Q: The target is the Segatella folate-pathway enzyme 2-amino-4-hydroxy-6-hydroxymethyldihydropteridine pyrophosphokinase, or possibly one domain of it, and the binder is a nanobody.

Target: MSNSVKIILSIGSNVNQMENVLYAKSLLKCLLDNIHFTEMIWTEPIGIVSDKYVNCMAEAMTAMHLDKLQFELKKIEQLCGRQPEDKERGTVHMDIDILKYGDKRLHLKDWERPYVKQLMVLL

Starting nanobody: QVQLQESGGGLVQPGGSLRLSCAASGSTSTPHAMGWYRQAPGKQRELVAAITNTGITFYADSVKGRFTISRDNAKNTVYLQMNSLKPEDTAVYYCTAGYRDLPRLYWGQGTQVTVSS

Co-folded model of the target and the binder:
Amino acid sequence: MSNSVKIILSIGSNVNQMENVLYAKSLLKCLLDNIHFTEMIWTEPIGIVSDKYVNCMAEAMTAMHLDKLQFELKKIEQLCGRQPEDKERGTVHMDIDILKYGDKRLHLKDWERPYVKQLMVLL
Amino acid sequence: QVQLQESGGGLVQPGGSLRLSCAASGSTSTPHAMGWYRQAPGKQRELVAAITNTGITFYADSVKGRFTISRDNAKNTVYLQMNSLKPEDTAVYYCTAGYRDLPRLYWGQGTQVTVSS
Repeated sequence: MSNSVKIILSIGSNVNQMENVLYAKSLLKCLLDNIHFTEMIWTEPIGIVSDKYVNCMAEAMTAMHLDKLQFELKKIEQLCGRQPEDKERGTVHMDIDILKYGDKRLHLKDWERPYVKQLMVLL
Repeated sequence: QVQLQESGGGLVQPGGSLRLSCAASGSTSTPHAMGWYRQAPGKQRELVAAITNTGITFYADSVKGRFTISRDNAKNTVYLQMNSLKPEDTAVYYCTAGYRDLPRLYWGQGTQVTVSS
């Protein structure tokens, strides 16, 4: 019996934006089941001075526990070029955040962001 | 300009092994990620495996336990050891390289792998 849960992801990049989001999407298709992506949109940065972002969102199914899922998503971020020094430069090669895991909401402040509200209705 | 050259493809019987190699040239920087995609006739191109310059690996479920990705950063070369090959692994295999400071993912020309009795 499968213990699969539905998840919602937020995906974003402000450097090599389109290429990095497209690469992350291909890796996510490999990692997750029944994945569906919104269109990609350009957004202004929030809380930092940086280049514009490309964002999209996804919903998918997974049998992974939350800790394992977070570990695998971190690997995808690193494959897209994320490094510790990026924080100091305000660069985000790739951020993949879990906004919902089954009934649990995560990153609660993100749910109020305009681009999240815009993309959520398209899932 | 960055160029990728694959080698090691060929014809092999089910259960056999092949080792693919791909060398990146045309840049002095080390790719932050290298990997392999494959495309079978009539199907979409799919990721097989990827590896960072620090050795973090990622595998498609269909190849876990049978394929091993590795790289030699000094040579900017990625390898794919393919064991226990199945007819379903038949495809053109494409090497990829991504550089942190370049705006695109680079692709090789592809090498044919055929698994047949």

How does the nanobody sit?

A: Every structure and binding outcome here is a computer prediction rather than a measurement. Numbering runs sequentially along each chain, without an antibody scheme.

The nanobody lies across two target helices. Its H32 and A33 in CDR1, and A50, T52, I56, T57 and F58 in CDR2, gather around the helix carrying target K75 and L79. Framework Y37 and L47 meet the other helix, from target Y23 to C30. In CDR3, L105 rests on target Y23 and R100 forms a salt bridge with target D86. This design is the first reference, and any mutant that improves on the reference replaces it.

Q: What about A to S at position 33 with G to R at position 98? A33 rests on target L79, and G98 has no steady contact.

A: The pair is predicted to improve binding and becomes the reference. S33 hydrogen-bonds to the backbone of target L79. R98 lies against target Y23 and hydrogen-bonds to N20 and the C80 backbone. Filling the space beside the glycine and adding polar contacts could both contribute.

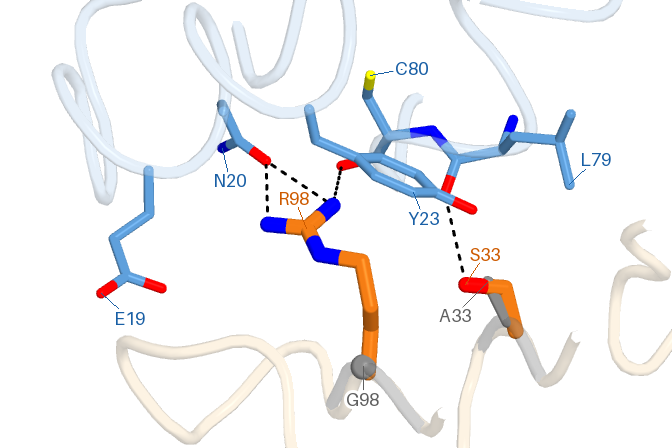
G to R at position 98 and A to S at position 33 near target N20, Y23, L79 and C80, with old side chains gray, new ones orange and target residues blue. The close-ups each come from a single predicted structure, whose polar contacts are dashed; the text follows the consensus of the predictions, so the two can differ.

Q: Take I to L at position 51, where the isoleucine only grazes target L79.

A: This is expected to hurt, so I51 stays. Leucine grazes L79 just as lightly, and the contacts don't explain the loss.

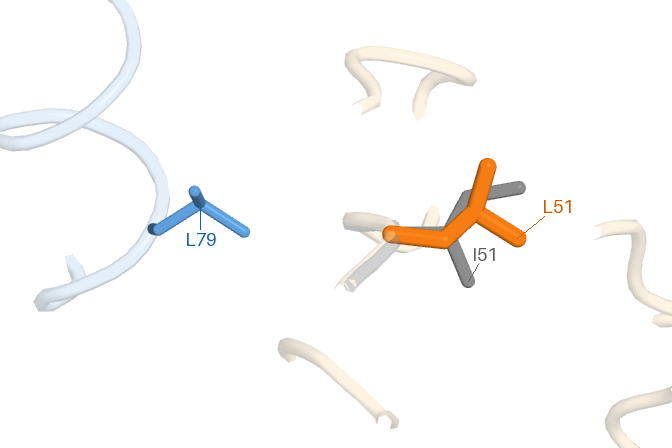
I to L at position 51, beside target L79.

Q: F58 sits against target L27, C30, L31, I76 and L79. What does F to E at position 58 do?

A: The calculation strongly disfavors it and yields no reliable placement of the nanobody. That patch is hydrophobic, and burying a carboxylate there without a partner is probably costly.

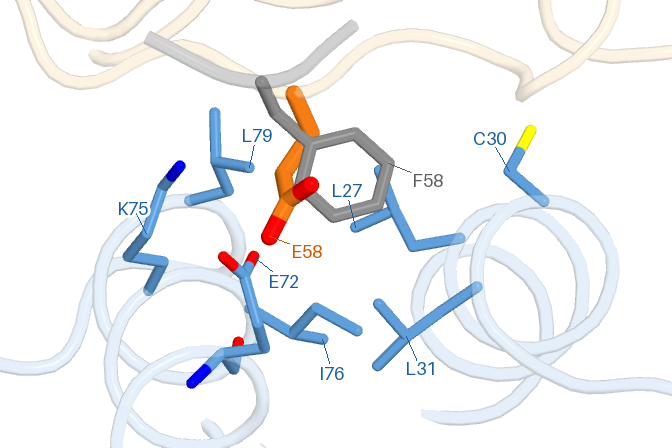
F to E at position 58, with target L27, C30, L31, I76 and L79.

Q: And L to M at position 105? The leucine leans on target Y23, while its backbone hydrogen-bonds to target E19.

A: Methionine is expected to help and joins the reference. It keeps the Y23 contact, though the E19 bond is absent in this model. A flexible, unbranched chain may settle more easily against the ring.

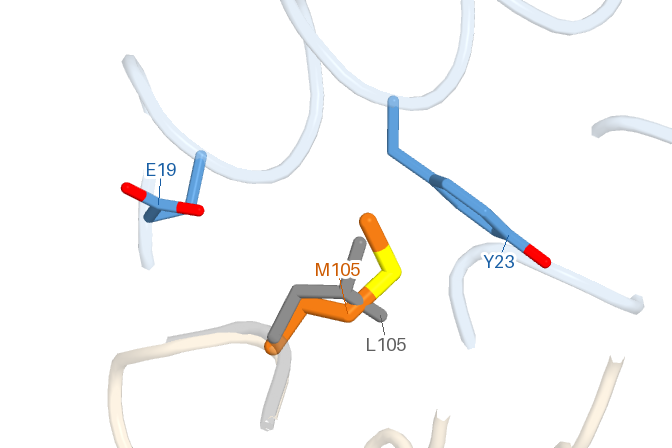
L to M at position 105, near target E19 and Y23.

Q: Consider I to K at position 56 with R to L at position 98. I56 lies along target K75 and Q78, and R98 reaches target N20, Y23 and C80.

A: Together they are predicted to impair binding severely, and neither is kept. The nanobody adopts another pose, with K56 on target E19 and L98 on target M18, M40 and W42. Losing the arginine's hydrogen bonds or bringing a positive charge toward target K75 could each unsettle the original arrangement.

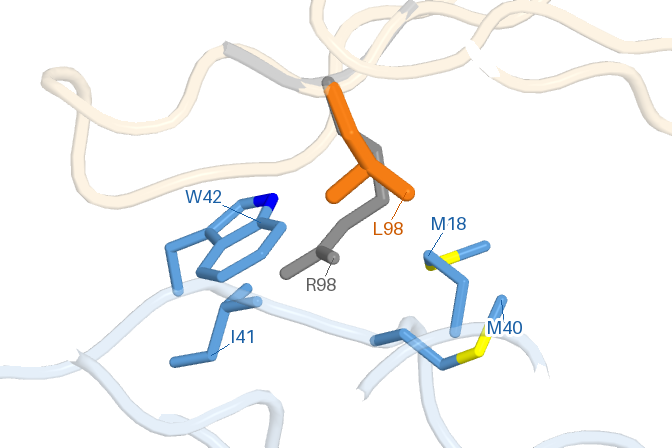
R to L at position 98 near target M18, M40 and W42, with the old binder laid onto the new pose.

Q: How about S to N at position 33 and F to P at position 58? S33 bonds to the backbone of target L79, and F58 covers the hydrophobic patch.

A: This mutant is heavily disfavored by the calculation, and its position on the target is uncertain. Proline could distort the binder's strand and expose the patch, while asparagine could crowd its site. Their effects can't be separated.

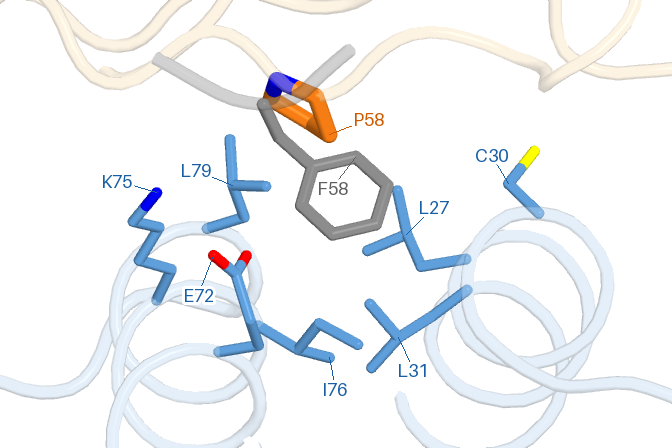
F to P at position 58, with target L27, C30, L31, I76 and L79.

Q: What happens with F to L at position 58, against that same patch?

A: Binding is predicted to improve, and L58 is carried forward. It touches target C30, I76 and L79 but gives up L27 and L31, and binder D61 now sits near the similarly charged target D33. Those changes don't explain a gain. Perhaps leucine keeps the needed hydrophobic character while fitting more comfortably than the ring.

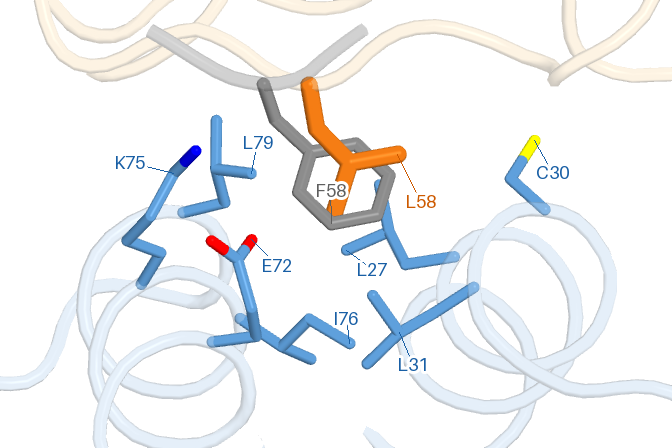
F to L at position 58, with target L27, C30, I76 and L79.

Q: Take H to L at position 32 with I to V at position 56. H32 now bonds to the backbone of target Q78 and touches G81, while I56 meets target K75 and Q78.

A: The calculation sees little difference, so the reference stands. L32 keeps only G81 and V56 only K75. Meanwhile, binder T52 picks up target Q78 and the backbone of binder P103 bonds to target N16, which may offset the losses.

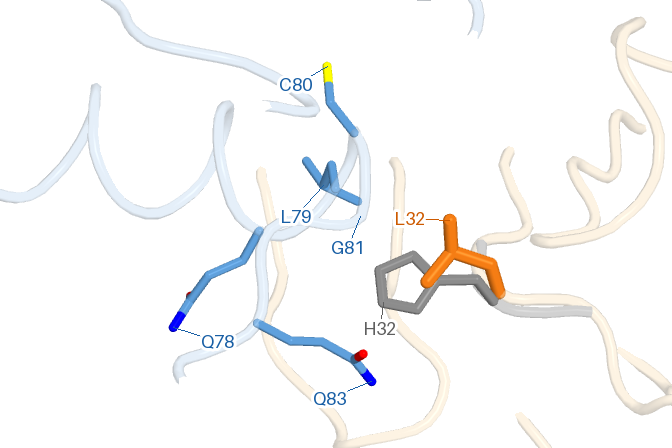
H to L at position 32, near target Q78 and G81.

Q: What of Y to K at position 59 and R to Y at position 98? Y59 brushes target C30, and R98 bonds to target N20 and lies on Y23.

A: The calculation favors this mutant, making it the reference. K59 still only brushes C30. Y98 nestles against target N20, Y23 and C80, hydrogen-bonding to N20 and the C80 backbone. Binder S33 gains a bond to target Y23 and binder R100 one to target H93, though L58 loses target L79. The ring's broader packing is a plausible cause, but neither mutation appears alone.

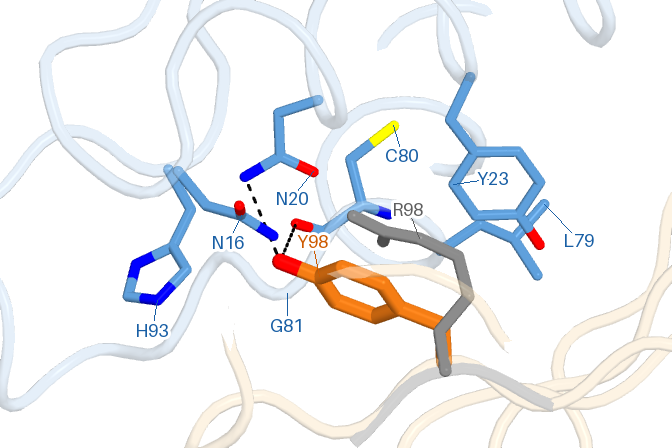
R to Y at position 98, among target N20, Y23 and C80.

Q: S33 now hydrogen-bonds to both target Y23 and the L79 backbone. What about S to V at position 33?

A: It is expected to hurt badly, so serine stays. Valine touches both residues but has no hydroxyl to bond with them, and binder A50 loses its L79 contact. The starting alanine lacks a hydroxyl too, so valine's branched bulk may add to the cost in a tight site.

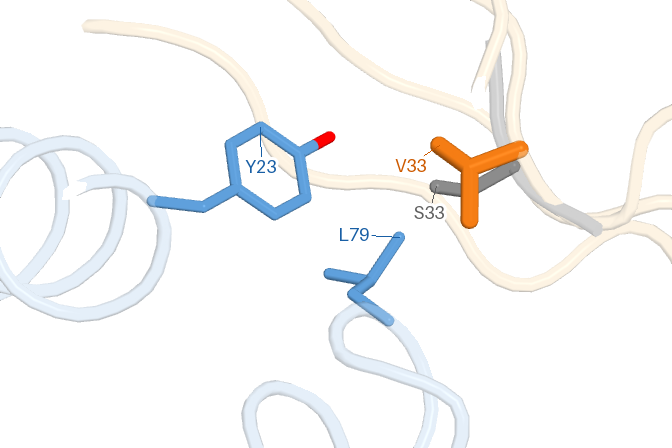
S to V at position 33, with target Y23 and L79.

Q: Suppose H to L at position 32 comes with I to K at position 56. H32 still meets target Q78 and G81, and I56 target K75 and Q78.

A: The prediction is sharply impaired binding, and the reference holds. L32 retains G81, while K56 lies against target K75 and bonds to Q78. Binder R100 trades its G81 contact and Q83 bond for a salt bridge with target E85. Since L32 is tolerated alongside V56 in an earlier reference, suspicion falls on the lysine, possibly repelled by K75.

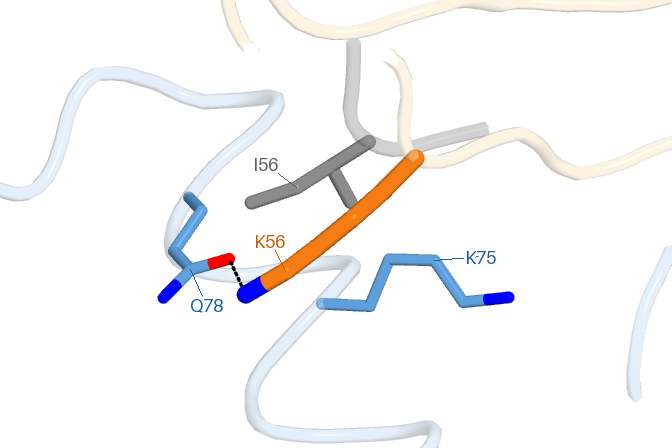
I to K at position 56, beside target K75 and Q78.

Q: T52 presses on target L79. How does T to S at position 52 fare?

A: Predicted binding is about the same, and T52 remains. Serine hardly reaches L79, suggesting that threonine's methyl group contributes little.

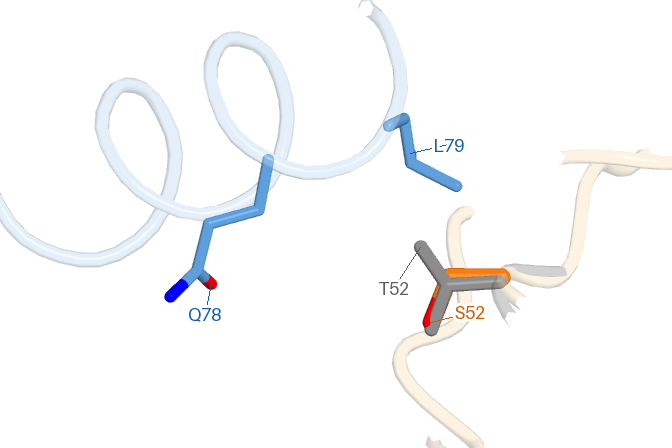
T to S at position 52, near target Q78 and L79.

Q: And K to Q at position 59, where lysine skims target C30?

A: The calculation is essentially indifferent, so K59 stays. Glutamine skims C30 too, and a positive charge seems unnecessary at this fringe position.

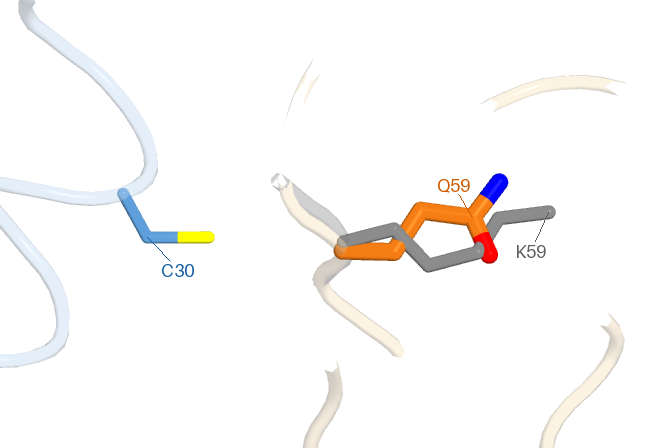
K to Q at position 59, beside target C30.

Q: What about Y to F at position 98? The tyrosine packs among target N20, Y23 and C80 and bonds to N20 and the C80 backbone.

A: No real change in binding is expected, and the reference keeps tyrosine. Phenylalanine loses the hydrogen bonds but preserves the packing, which suggests that the ring matters more than its hydroxyl.

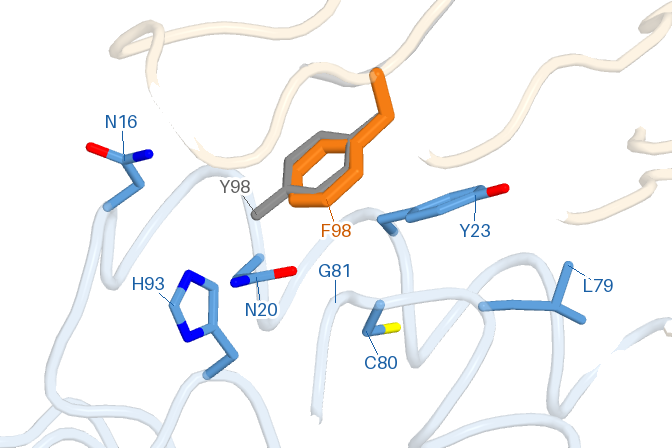
Y to F at position 98, among target N20, Y23 and C80.

Q: Consider R to Y at position 104 with M to F at position 105. R104 is in faint contact with target E19. M105 rests on target Y23, and in this reference its backbone bonds to E19.

A: These are predicted to impair binding and are dropped. Y104 finds no lasting contact, and F105 lies against E19 and Y23 without the backbone bond. Removing a positive charge near E19 might be responsible, as might the stiffer, bulkier side chain at 105.

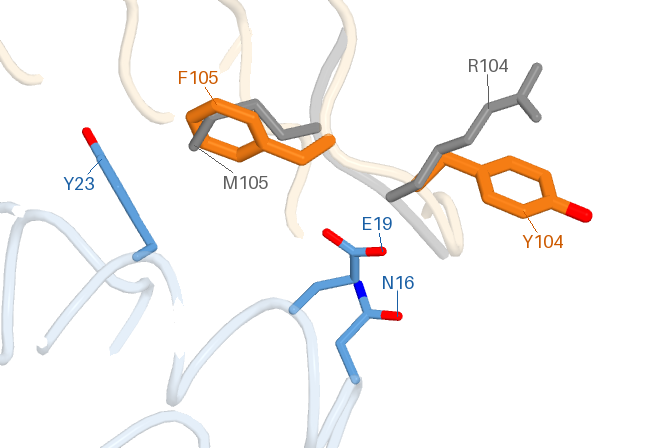
R to Y at position 104 and M to F at position 105, near target E19 and Y23.

Q: How about Y to R at position 98 with M to I at position 105? Both current residues lean on target Y23, with Y98 also reaching N20 and C80, and M105 reaching E19.

A: The calculation disfavors the combination, leaving the reference in place. R98 keeps Y23 and the N20 bond but loses C80. I105 scarcely reaches Y23, and binder R100 loses its bond to target H93. Thinner packing at either mutated position could account for it.

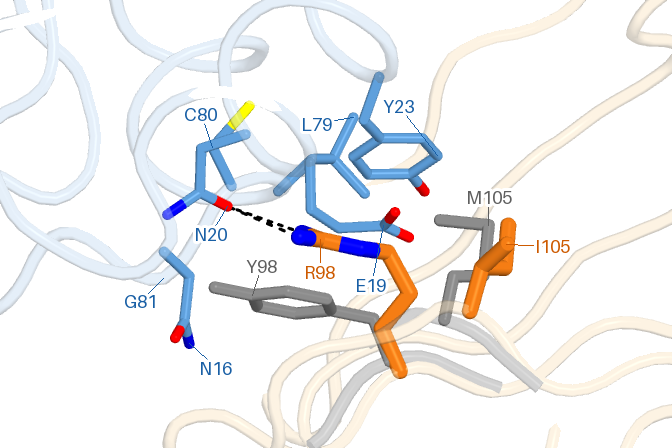
Y to R at position 98 and M to I at position 105, with target E19, N20, Y23 and C80.

Q: Take H to T at position 32 with Y to F at position 98. H32 meets target Q78 and G81, and Y98 sits among target N20, Y23 and C80.

A: Binding is expected to stay roughly level, so neither is adopted. T32 only brushes target Q78, L79 and G81, while F98 maintains the ring's packing. As F98 is also neutral alone, histidine seems dispensable at 32.

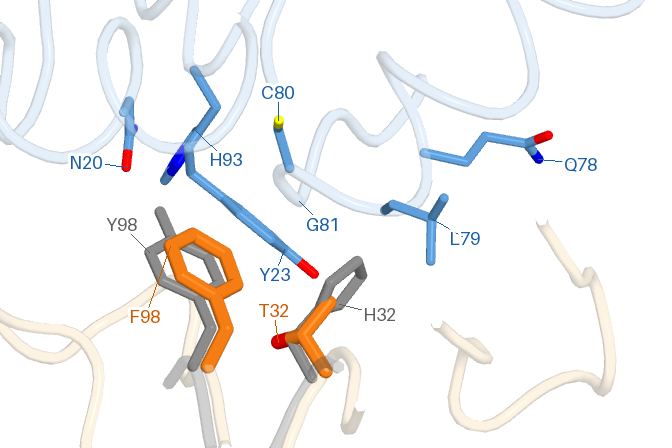
H to T at position 32 and Y to F at position 98, with target N20, Y23, Q78, C80 and G81.

Q: Which design comes out best overall?

A: The reference that introduces K59 and Y98. Relative to the start, it carries A to S at position 33, F to L at position 58, Y to K at position 59, G to Y at position 98 and L to M at position 105. It is predicted to bind far better, with a confidently modelled interface.

Final nanobody: QVQLQESGGGLVQPGGSLRLSCAASGSTSTPHSMGWYRQAPGKQRELVAAITNTGITLKADSVKGRFTISRDNAKNTVYLQMNSLKPEDTAVYYCTAYYRDLPRMYWGQGTQVTVSS

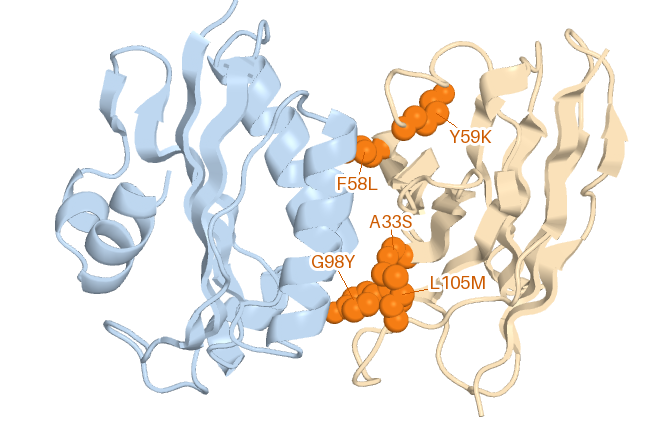
The whole final complex, with the target pale blue, the binder pale orange and side chains that differ from the start as orange spheres.

Q: What does this target want from a binder?

A: The predictions favor a small hydroxyl-bearing serine at binder position 33, between target Y23 and L79, and a hydrophobic residue at 58, with leucine preferred to phenylalanine against target C30 and I76. They favor an aromatic ring at 98, either tyrosine or phenylalanine, among target N20, Y23 and C80, and flexible methionine at 105 on Y23. Isoleucine or valine appears to suit 56, beside target K75. Binder Y37, L47 and R100 also hold the modelled interface, though no mutant probes them. Positions 32, 52 and 59 look more forgiving.

The calculation argues against glutamate at 58, valine at 33 and leucine at 51. Lysine at 56, proline at 58, asparagine at 33, leucine at 98, tyrosine at 104 and phenylalanine or isoleucine at 105 occur only in disfavored pairs, so they warrant caution without individual blame.